# Mutating a nanobody against a CdiI immunity protein

A loop tryptophan marked the binding site on the target, a CdiI immunity protein domain-containing protein, amid other aromatic and many acidic side chains. All structures and effects described here were computed predictions, not measurements.

Target: MGFEGAVWRLMRQEELLGEIVIDEADFPWLNGRFVPTPTFSEVKPWFDASLALMEAEEYEQFDHAYERIADTLSLVAPSGPVAEFLLHISDDRAWFRWSDEPFGDG

Starting nanobody: QVQLQESGGGLVQAGGSLRLSCTTSGFTSRYYIVSWFRQAPGEEREFVGAIPLFDGDTDYADSVKGRFTISRDNAKNTFYLQMNSLKTEDTAVYYCAADYLLRQTVRRPEEYNYWGQGTQVTVSS

Folding the sequences together gives this model.
């Protein structure tokens, strides 16, 4: 409800890789249209690979493949960067879950 | 291998409370979601509520919202379903289930590969 129309940004350091324009919140996911920059092509294979592993239920391999996304990229809400995220991108759609707190009891 | 085991079921009077436990093992990452389902005799399994390991936010079926609460104890790898203001229509076998948070929907039983054996809850009037 309060998220519709918000623009989230996928970043590599200071470089914008794409924007997510939120159009639906359907637990557990925040969903939107993904609008890539040309640079997104450099990381698109990471998202394609992780999604394929997820669909194949190759969970250990998914966890490993997803580390590159989690460690290299950042997701920025309108209010600022989030601590952790699980993000899937396919074609012009993105769906994700995020946390403002780092994982673990730290 | 993910394993789940429910406990805490029993007989309770309408208006009463009961807490179910789901003891888990084998989660290898934070990308799992744990959900509770229930099945009354002759009915399909019905979504009750869900909690992702990722952030611990929760969602509930409308029929139980405000009466049931899911929580977790990370130290014990245990999830709880606190059931308050119980009604006779809450009588069912309650199941906990888990899988990776991969599907766009979490309310359908077919989205889950790992299940407990179930625990009976009977609410008498």
């Amino acid at each position: 409800m309060g998220f519709e129309g918000a623009v989230w940004r996928l970043m590599r350091q200071e470089e914008l890789l794409g924007e997510i324009v939120i159009d639906e919140a359907d637990f557990p996911w925040l969903n939107g249209r993904f609008v890539p920059t040309p640079t997104f092509s450099e990381v698109k294979p990471w998202f394609d690979a992780s999604l394929a592993l997820m669909e194949a239920e190759e969970y250990e391999q998914f966890d490993h493949a997803y580390e590159r996304i989690a460690d290299t990229l950042s997701l920025v809400a309108p209010s600022g960067p989030v601590a952790e995220f699980l993000l899937h991108i396919s074609d012009d759609r993105a769906w994700f879950r995020w946390s403002d707190e780092p994982f673990g009891d730290g | 291998q993910v394993q789940l085991q429910e406990s805490g079921g029993g007989l309770v009077q309408a208006g009463g409370s009961l807490r179910l436990s789901c003891t888990t093992s084998g989660f290898t990452s934070r990308y799992y979601i744990v959900s509770w389902f229930r099945q009354a005799p002759g009915e399909e399994r019905e979504f009750v509520g869900a909690i992702p390991l990722f952030d611990g936010d929760t969602d509930y079926a409308d029929s139980v919202k405000g009466r049931f609460t899911i929580s977790r104890d990370n130290a014990k790898n245990t999830f709880y379903l606190q059931m308050n203001s119980l009604k006779t229509e809450d009588t069912a076998v309650y199941y906990c289930a888990a899988d990776y948070l991969l599907r766009q929907t979490v309310r359908r039983p077919e989205e889950y590969n790992y299940w407990g054996q179930g625990t009976q809850v009977t609410v008498s009037s």

Numbering ran sequentially along each chain. The nanobody's CDR3 met that tryptophan, W29, while CDR1 lay against the target helix bearing F62, D63 and Y66, and CDR2 covered target F27 and R97. Each variant was built on the current lead, initially the starting nanobody.

## T105K

T105 in CDR3 had no steady contact with the target. Lysine came out ahead in the prediction and was carried forward. It formed a salt bridge with target D26, suggesting that a long, positive side chain reached an acid that threonine could not.

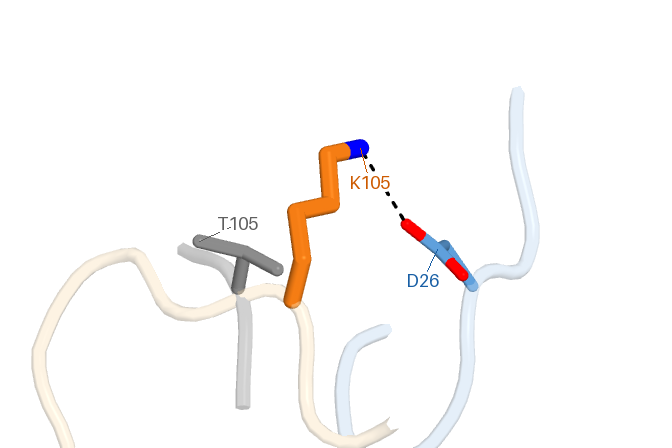
T105K beside target D26, with the old side chain gray, the new one orange and target residues blue. In every panel, a dashed line is a polar contact in that particular model; only those that persist from model to model count as bonds in the text.

## Y31F+L102V

Y31 in CDR1 touched target F62, D63, Y66 and L86, and L102 in CDR3 touched target M54, E55 and H88. The pair was predicted to weaken binding greatly. The variant could not be placed reliably, so no contacts explained the loss.

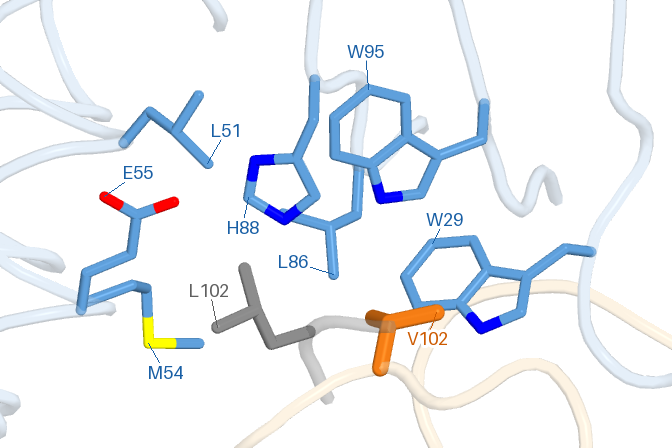
L102V, overlaid on the earlier pose, with target W29, M54, E55 and H88.

## Y31P+L102V

Proline now replaced Y31 against the target helix, while valine again replaced L102 beside target M54. This variant fell far behind in the prediction, with no dependable binding geometry. Shrinking both side chains may have removed too much packing.

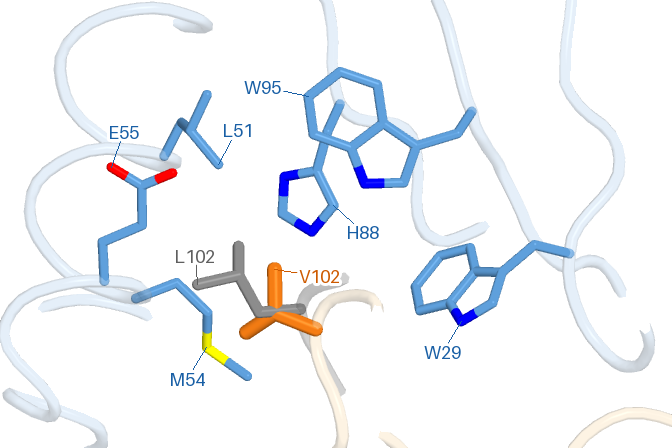
L102V near target M54, E55, H88 and W95.

## Y31H

Y31, resting on target F62, D63, Y66 and L86, was next mutated alone. Histidine was predicted to weaken binding. It retained only F62 and L86, probably because its smaller, more polar ring covered the patch less well.

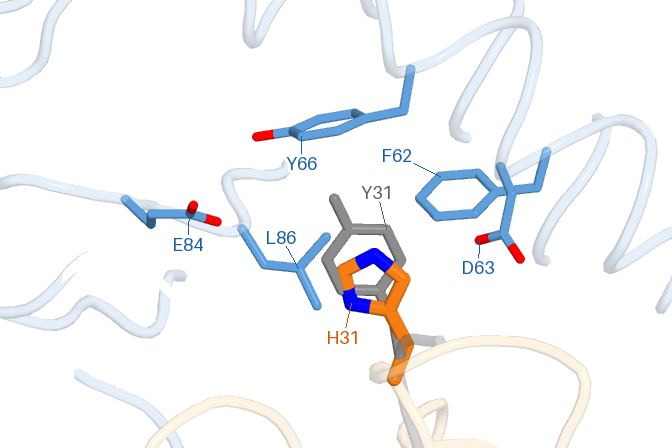
Y31H with target F62, D63, Y66 and L86.

## F54Y

F54 in CDR2 lay against target E84, R97, W98 and F103. Tyrosine came out far behind in the prediction. It hydrogen-bonded to R97 but lost E84 and W98, suggesting that accommodating the hydroxyl displaced the ring.

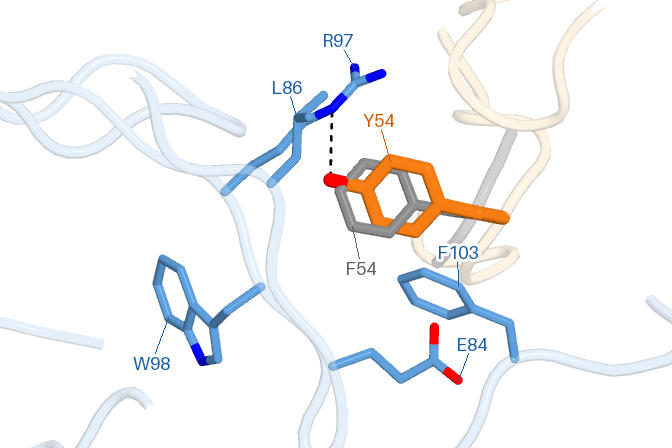
F54Y among target E84, R97, W98 and F103.

## Q104I

Q104 in CDR3 only grazed target W29. Isoleucine sharply weakened predicted binding. It found no lasting partner, and binder L101 lost target L86, so the branched side chain may have disturbed the loop.

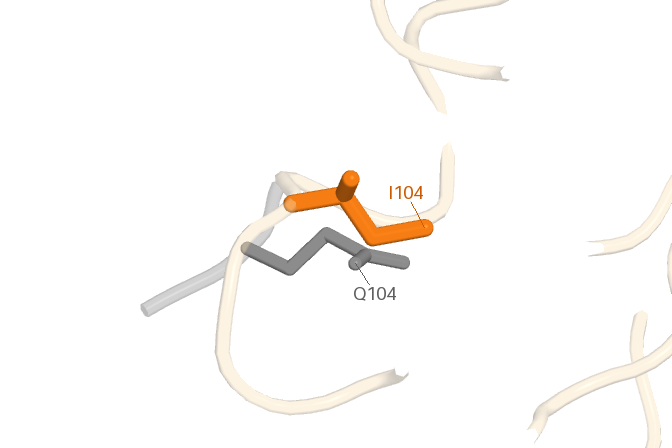
Q104I, with no target residue near enough to draw.

## L101W+R103L

In CDR3, L101 contacted target W29 and L86, and R103 leaned on target W95. The prediction put the double mutation far behind and yielded no trustworthy placement. Crowding by tryptophan or loss of positive charge could have been responsible.

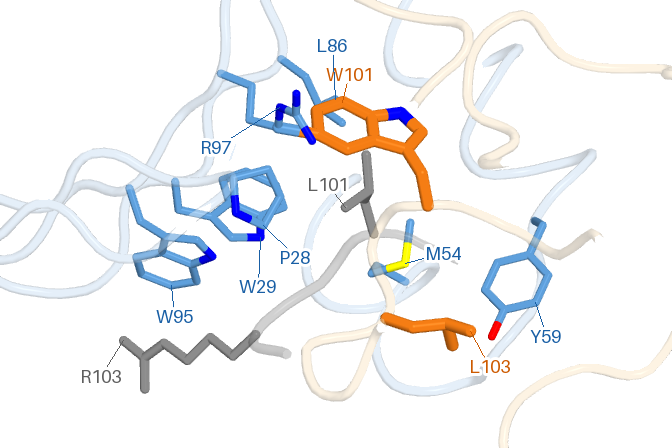
L101W+R103L with target W29, L86 and W95.

## L102F+E111R

L102 touched target M54, E55 and H88, whereas E111, also in CDR3, had no regular partner. Together the mutations were predicted to strengthen binding, and both joined T105K in the current lead. F102 kept those contacts, added target L51 and W95, and made a backbone hydrogen bond to W95. R111 made no steady contact. Fuller packing was a plausible cause, but the charge reversal might also have suited the acidic target.

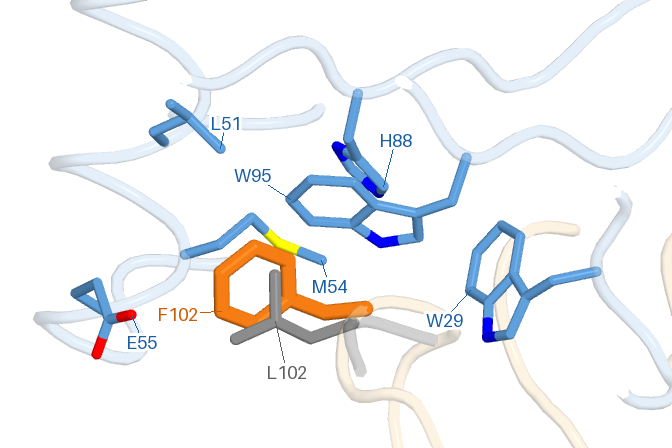
L102F among target L51, M54, E55, H88 and W95.

## Y31F

In the current lead, Y31 contacted target F62, Y66 and L86. Removing its hydroxyl left the variant behind in the prediction. F31 kept those partners and added D63, so local packing did not explain the result, although binder D99 lost its hydrogen bond to target Y59.

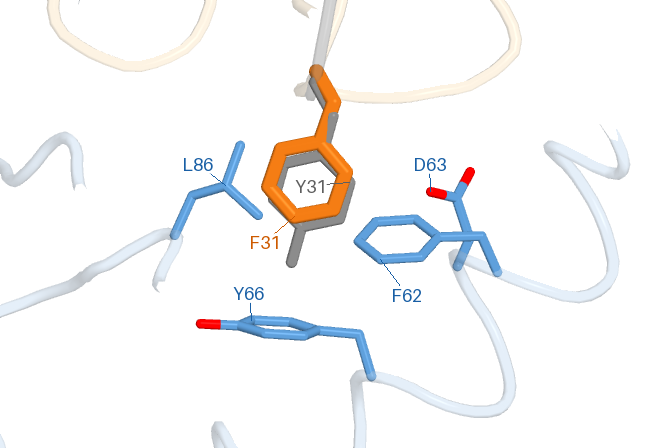
Y31F beside target F62, D63, Y66 and L86.

## Y31N

Asparagine replaced the Y31 ring that covered target F62, Y66 and L86. Predicted binding became much weaker. N31 kept L86 and hydrogen-bonded to target D63, which apparently could not compensate for losing the aromatic partners.

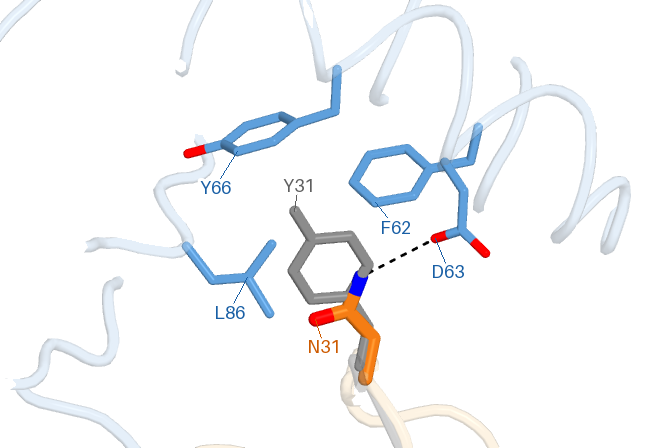
Y31N with target F62, D63, Y66 and L86.

## D55M+F102P

D55 in CDR2 formed a salt bridge with target R97, and F102 sat among target L51, M54, E55, H88 and W95. The variant came out far behind in the prediction. M55 touched target R97 and S99 without pairing charges, while P102 made only a backbone hydrogen bond to target W29. Either loss could have mattered.

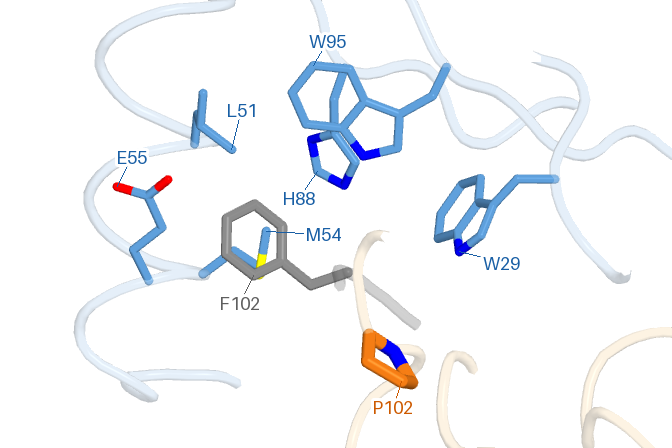
F102P with target W29, M54, H88 and W95.

## T58Y

T58 in CDR2 brushed target F27. Tyrosine was predicted to weaken binding. Its contact with F27 stayed marginal, while binder D55 lost its salt bridge to target R97, hinting at an indirect effect.

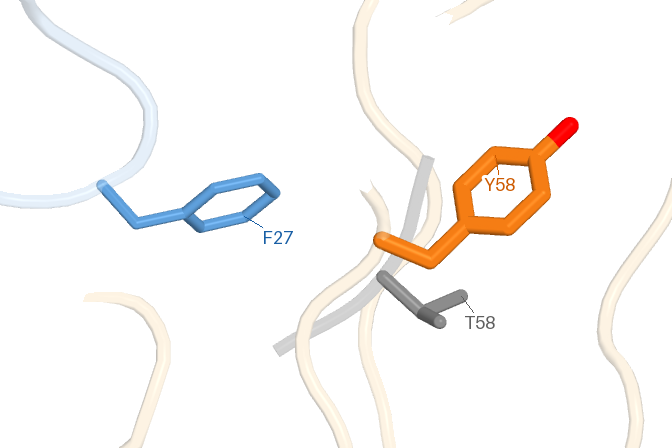
T58Y near target F27.

## N113Y

N113 in CDR3 hydrogen-bonded to target E57. With tyrosine there, the variant dropped far behind in the prediction. Y113 held no steady contact, and binder L101 lost its backbone hydrogen bond to target H88, consistent with the bulky ring shifting CDR3.

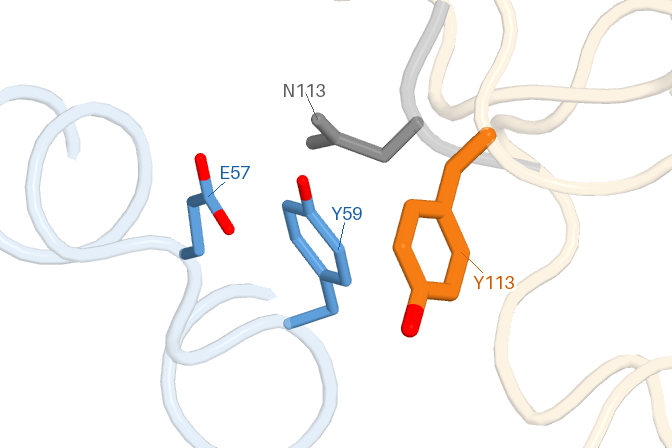
N113Y near target E57 and Y59.

## R30P+D99R

R30 in CDR1 paired with target E84 and touched F103, while D99 in CDR3 hydrogen-bonded to target Y59. These mutations were predicted to weaken binding substantially. P30 retained only F103, R99 had no stable partner, and binder F102 lost packing against target H88 and W95. Both the lost polar bonds and the looser packing may have contributed.

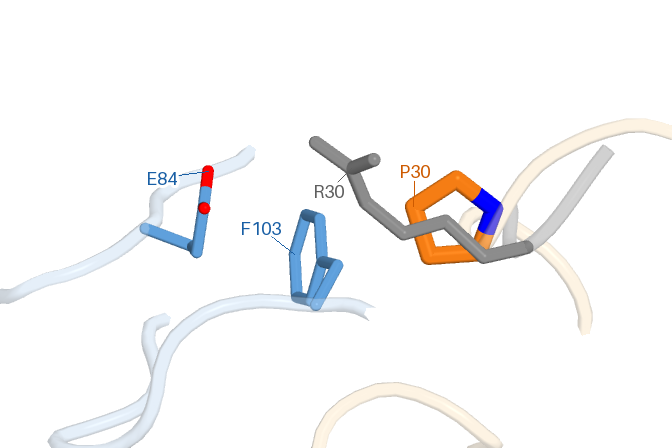
R30P beside target E84 and F103.

## P52V+L53G

In CDR2, P52 rested on target F27 and L53 had no consistent contact. The pair came out far ahead in the prediction and entered the current lead. V52 still touched F27, and G53 skimmed target G106. In CDR1, S29 gained target Y59 and R30 gained hydrogen bonds to target D63 and the G104 backbone, although binder D99 and Y100 lost contacts. A more flexible CDR2 may have let the loops settle differently, but neither mutation was tested alone.

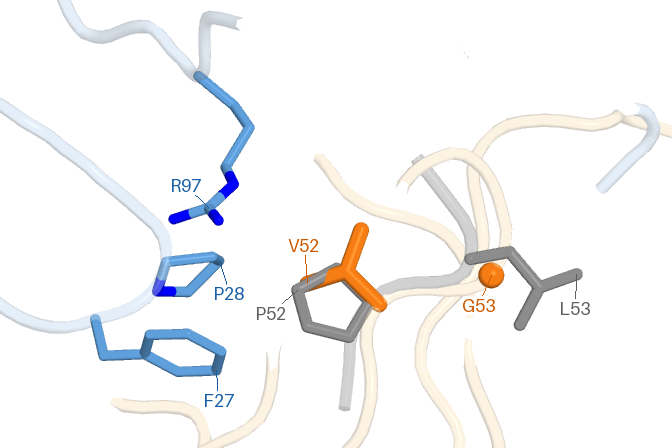
P52V+L53G with target F27, P28 and R97.

## S29G+A50P

S29 in CDR1 touched target Y59 and hydrogen-bonded to D63, while A50 in CDR2 scarcely reached target F27. The prediction placed this variant behind. P50 now lay against F27, but G29 only grazed D63 and binder R30 lost its new hydrogen bonds, suggesting a less firmly held CDR1.

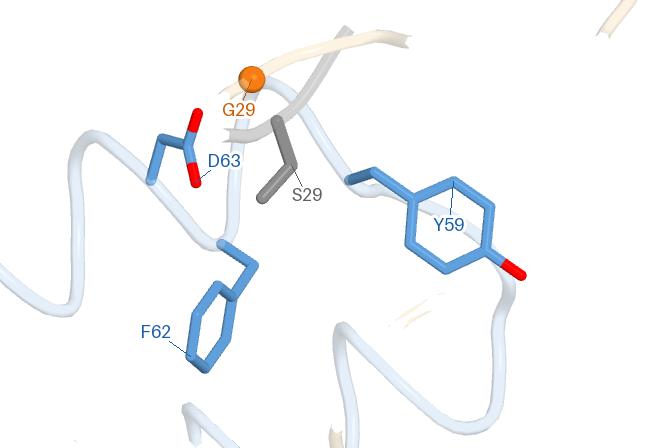
S29G near target Y59, F62 and D63.

## R30K+Y100H

R30 engaged target D63, E84, F103 and G104, and Y100 in CDR3 touched target Y59. The mutations were predicted to weaken binding. H100 kept Y59, and K30 kept D63 and the E84 salt bridge but lost F103 and G104. Arginine's broad guanidinium group may have offered more than charge, though a cost from histidine could not be excluded.

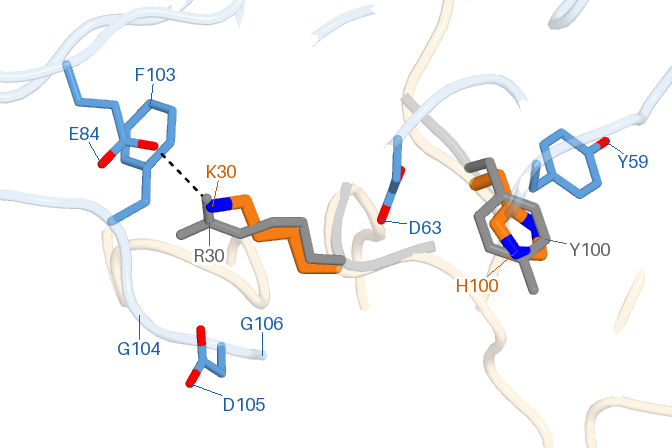
R30K+Y100H with target Y59, D63, E84, F103 and G104.

## P52V+L53G+L102F+T105K+E111R

The best design combined these mutations and came out far ahead of the starting nanobody in the prediction, with a confidently modelled interface.

Final nanobody: QVQLQESGGGLVQAGGSLRLSCTTSGFTSRYYIVSWFRQAPGEEREFVGAIVGFDGDTDYADSVKGRFTISRDNAKNTFYLQMNSLKTEDTAVYYCAADYLFRQKVRRPERYNYWGQGTQVTVSS

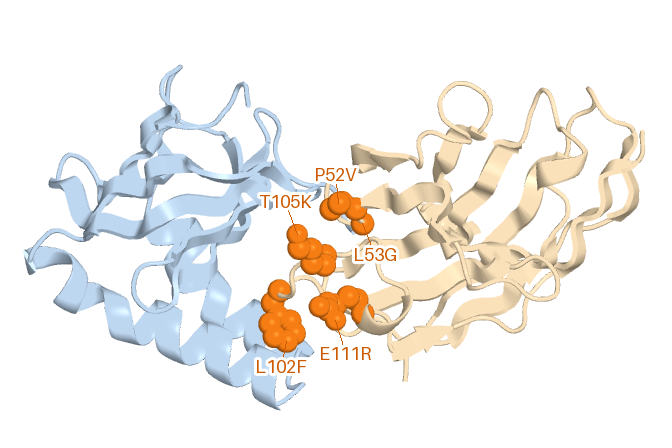
The final complex, with the target pale blue, the binder pale orange and mutated side chains as orange spheres.

## What the predictions favored

The predictions favored aromatic and hydrophobic binder side chains at the core: Y31 on target F62, Y66 and L86, F54 against target R97 and F103, L101 on target W29 and L86, and F102 beside target M54 and H88. Complementary charges surrounded them, with binder K105 meeting target E24 and D26, R30 meeting target E84, and D55 and D57 meeting target R97. V52 and G53 were favored as a pair, as were F102 and R111. Support for R30, D55 and L101 came from contacts and double mutations, and D57 was never varied.

The predictions disfavored replacing binder Y31 or F54, even with closely related rings, and putting larger or more hydrophobic side chains at the polar positions T58, Q104 and N113. Every variant that introduced proline also fell behind, though always alongside another mutation. A new hydrogen bond did not offset lost ring packing at either position 31 or 54.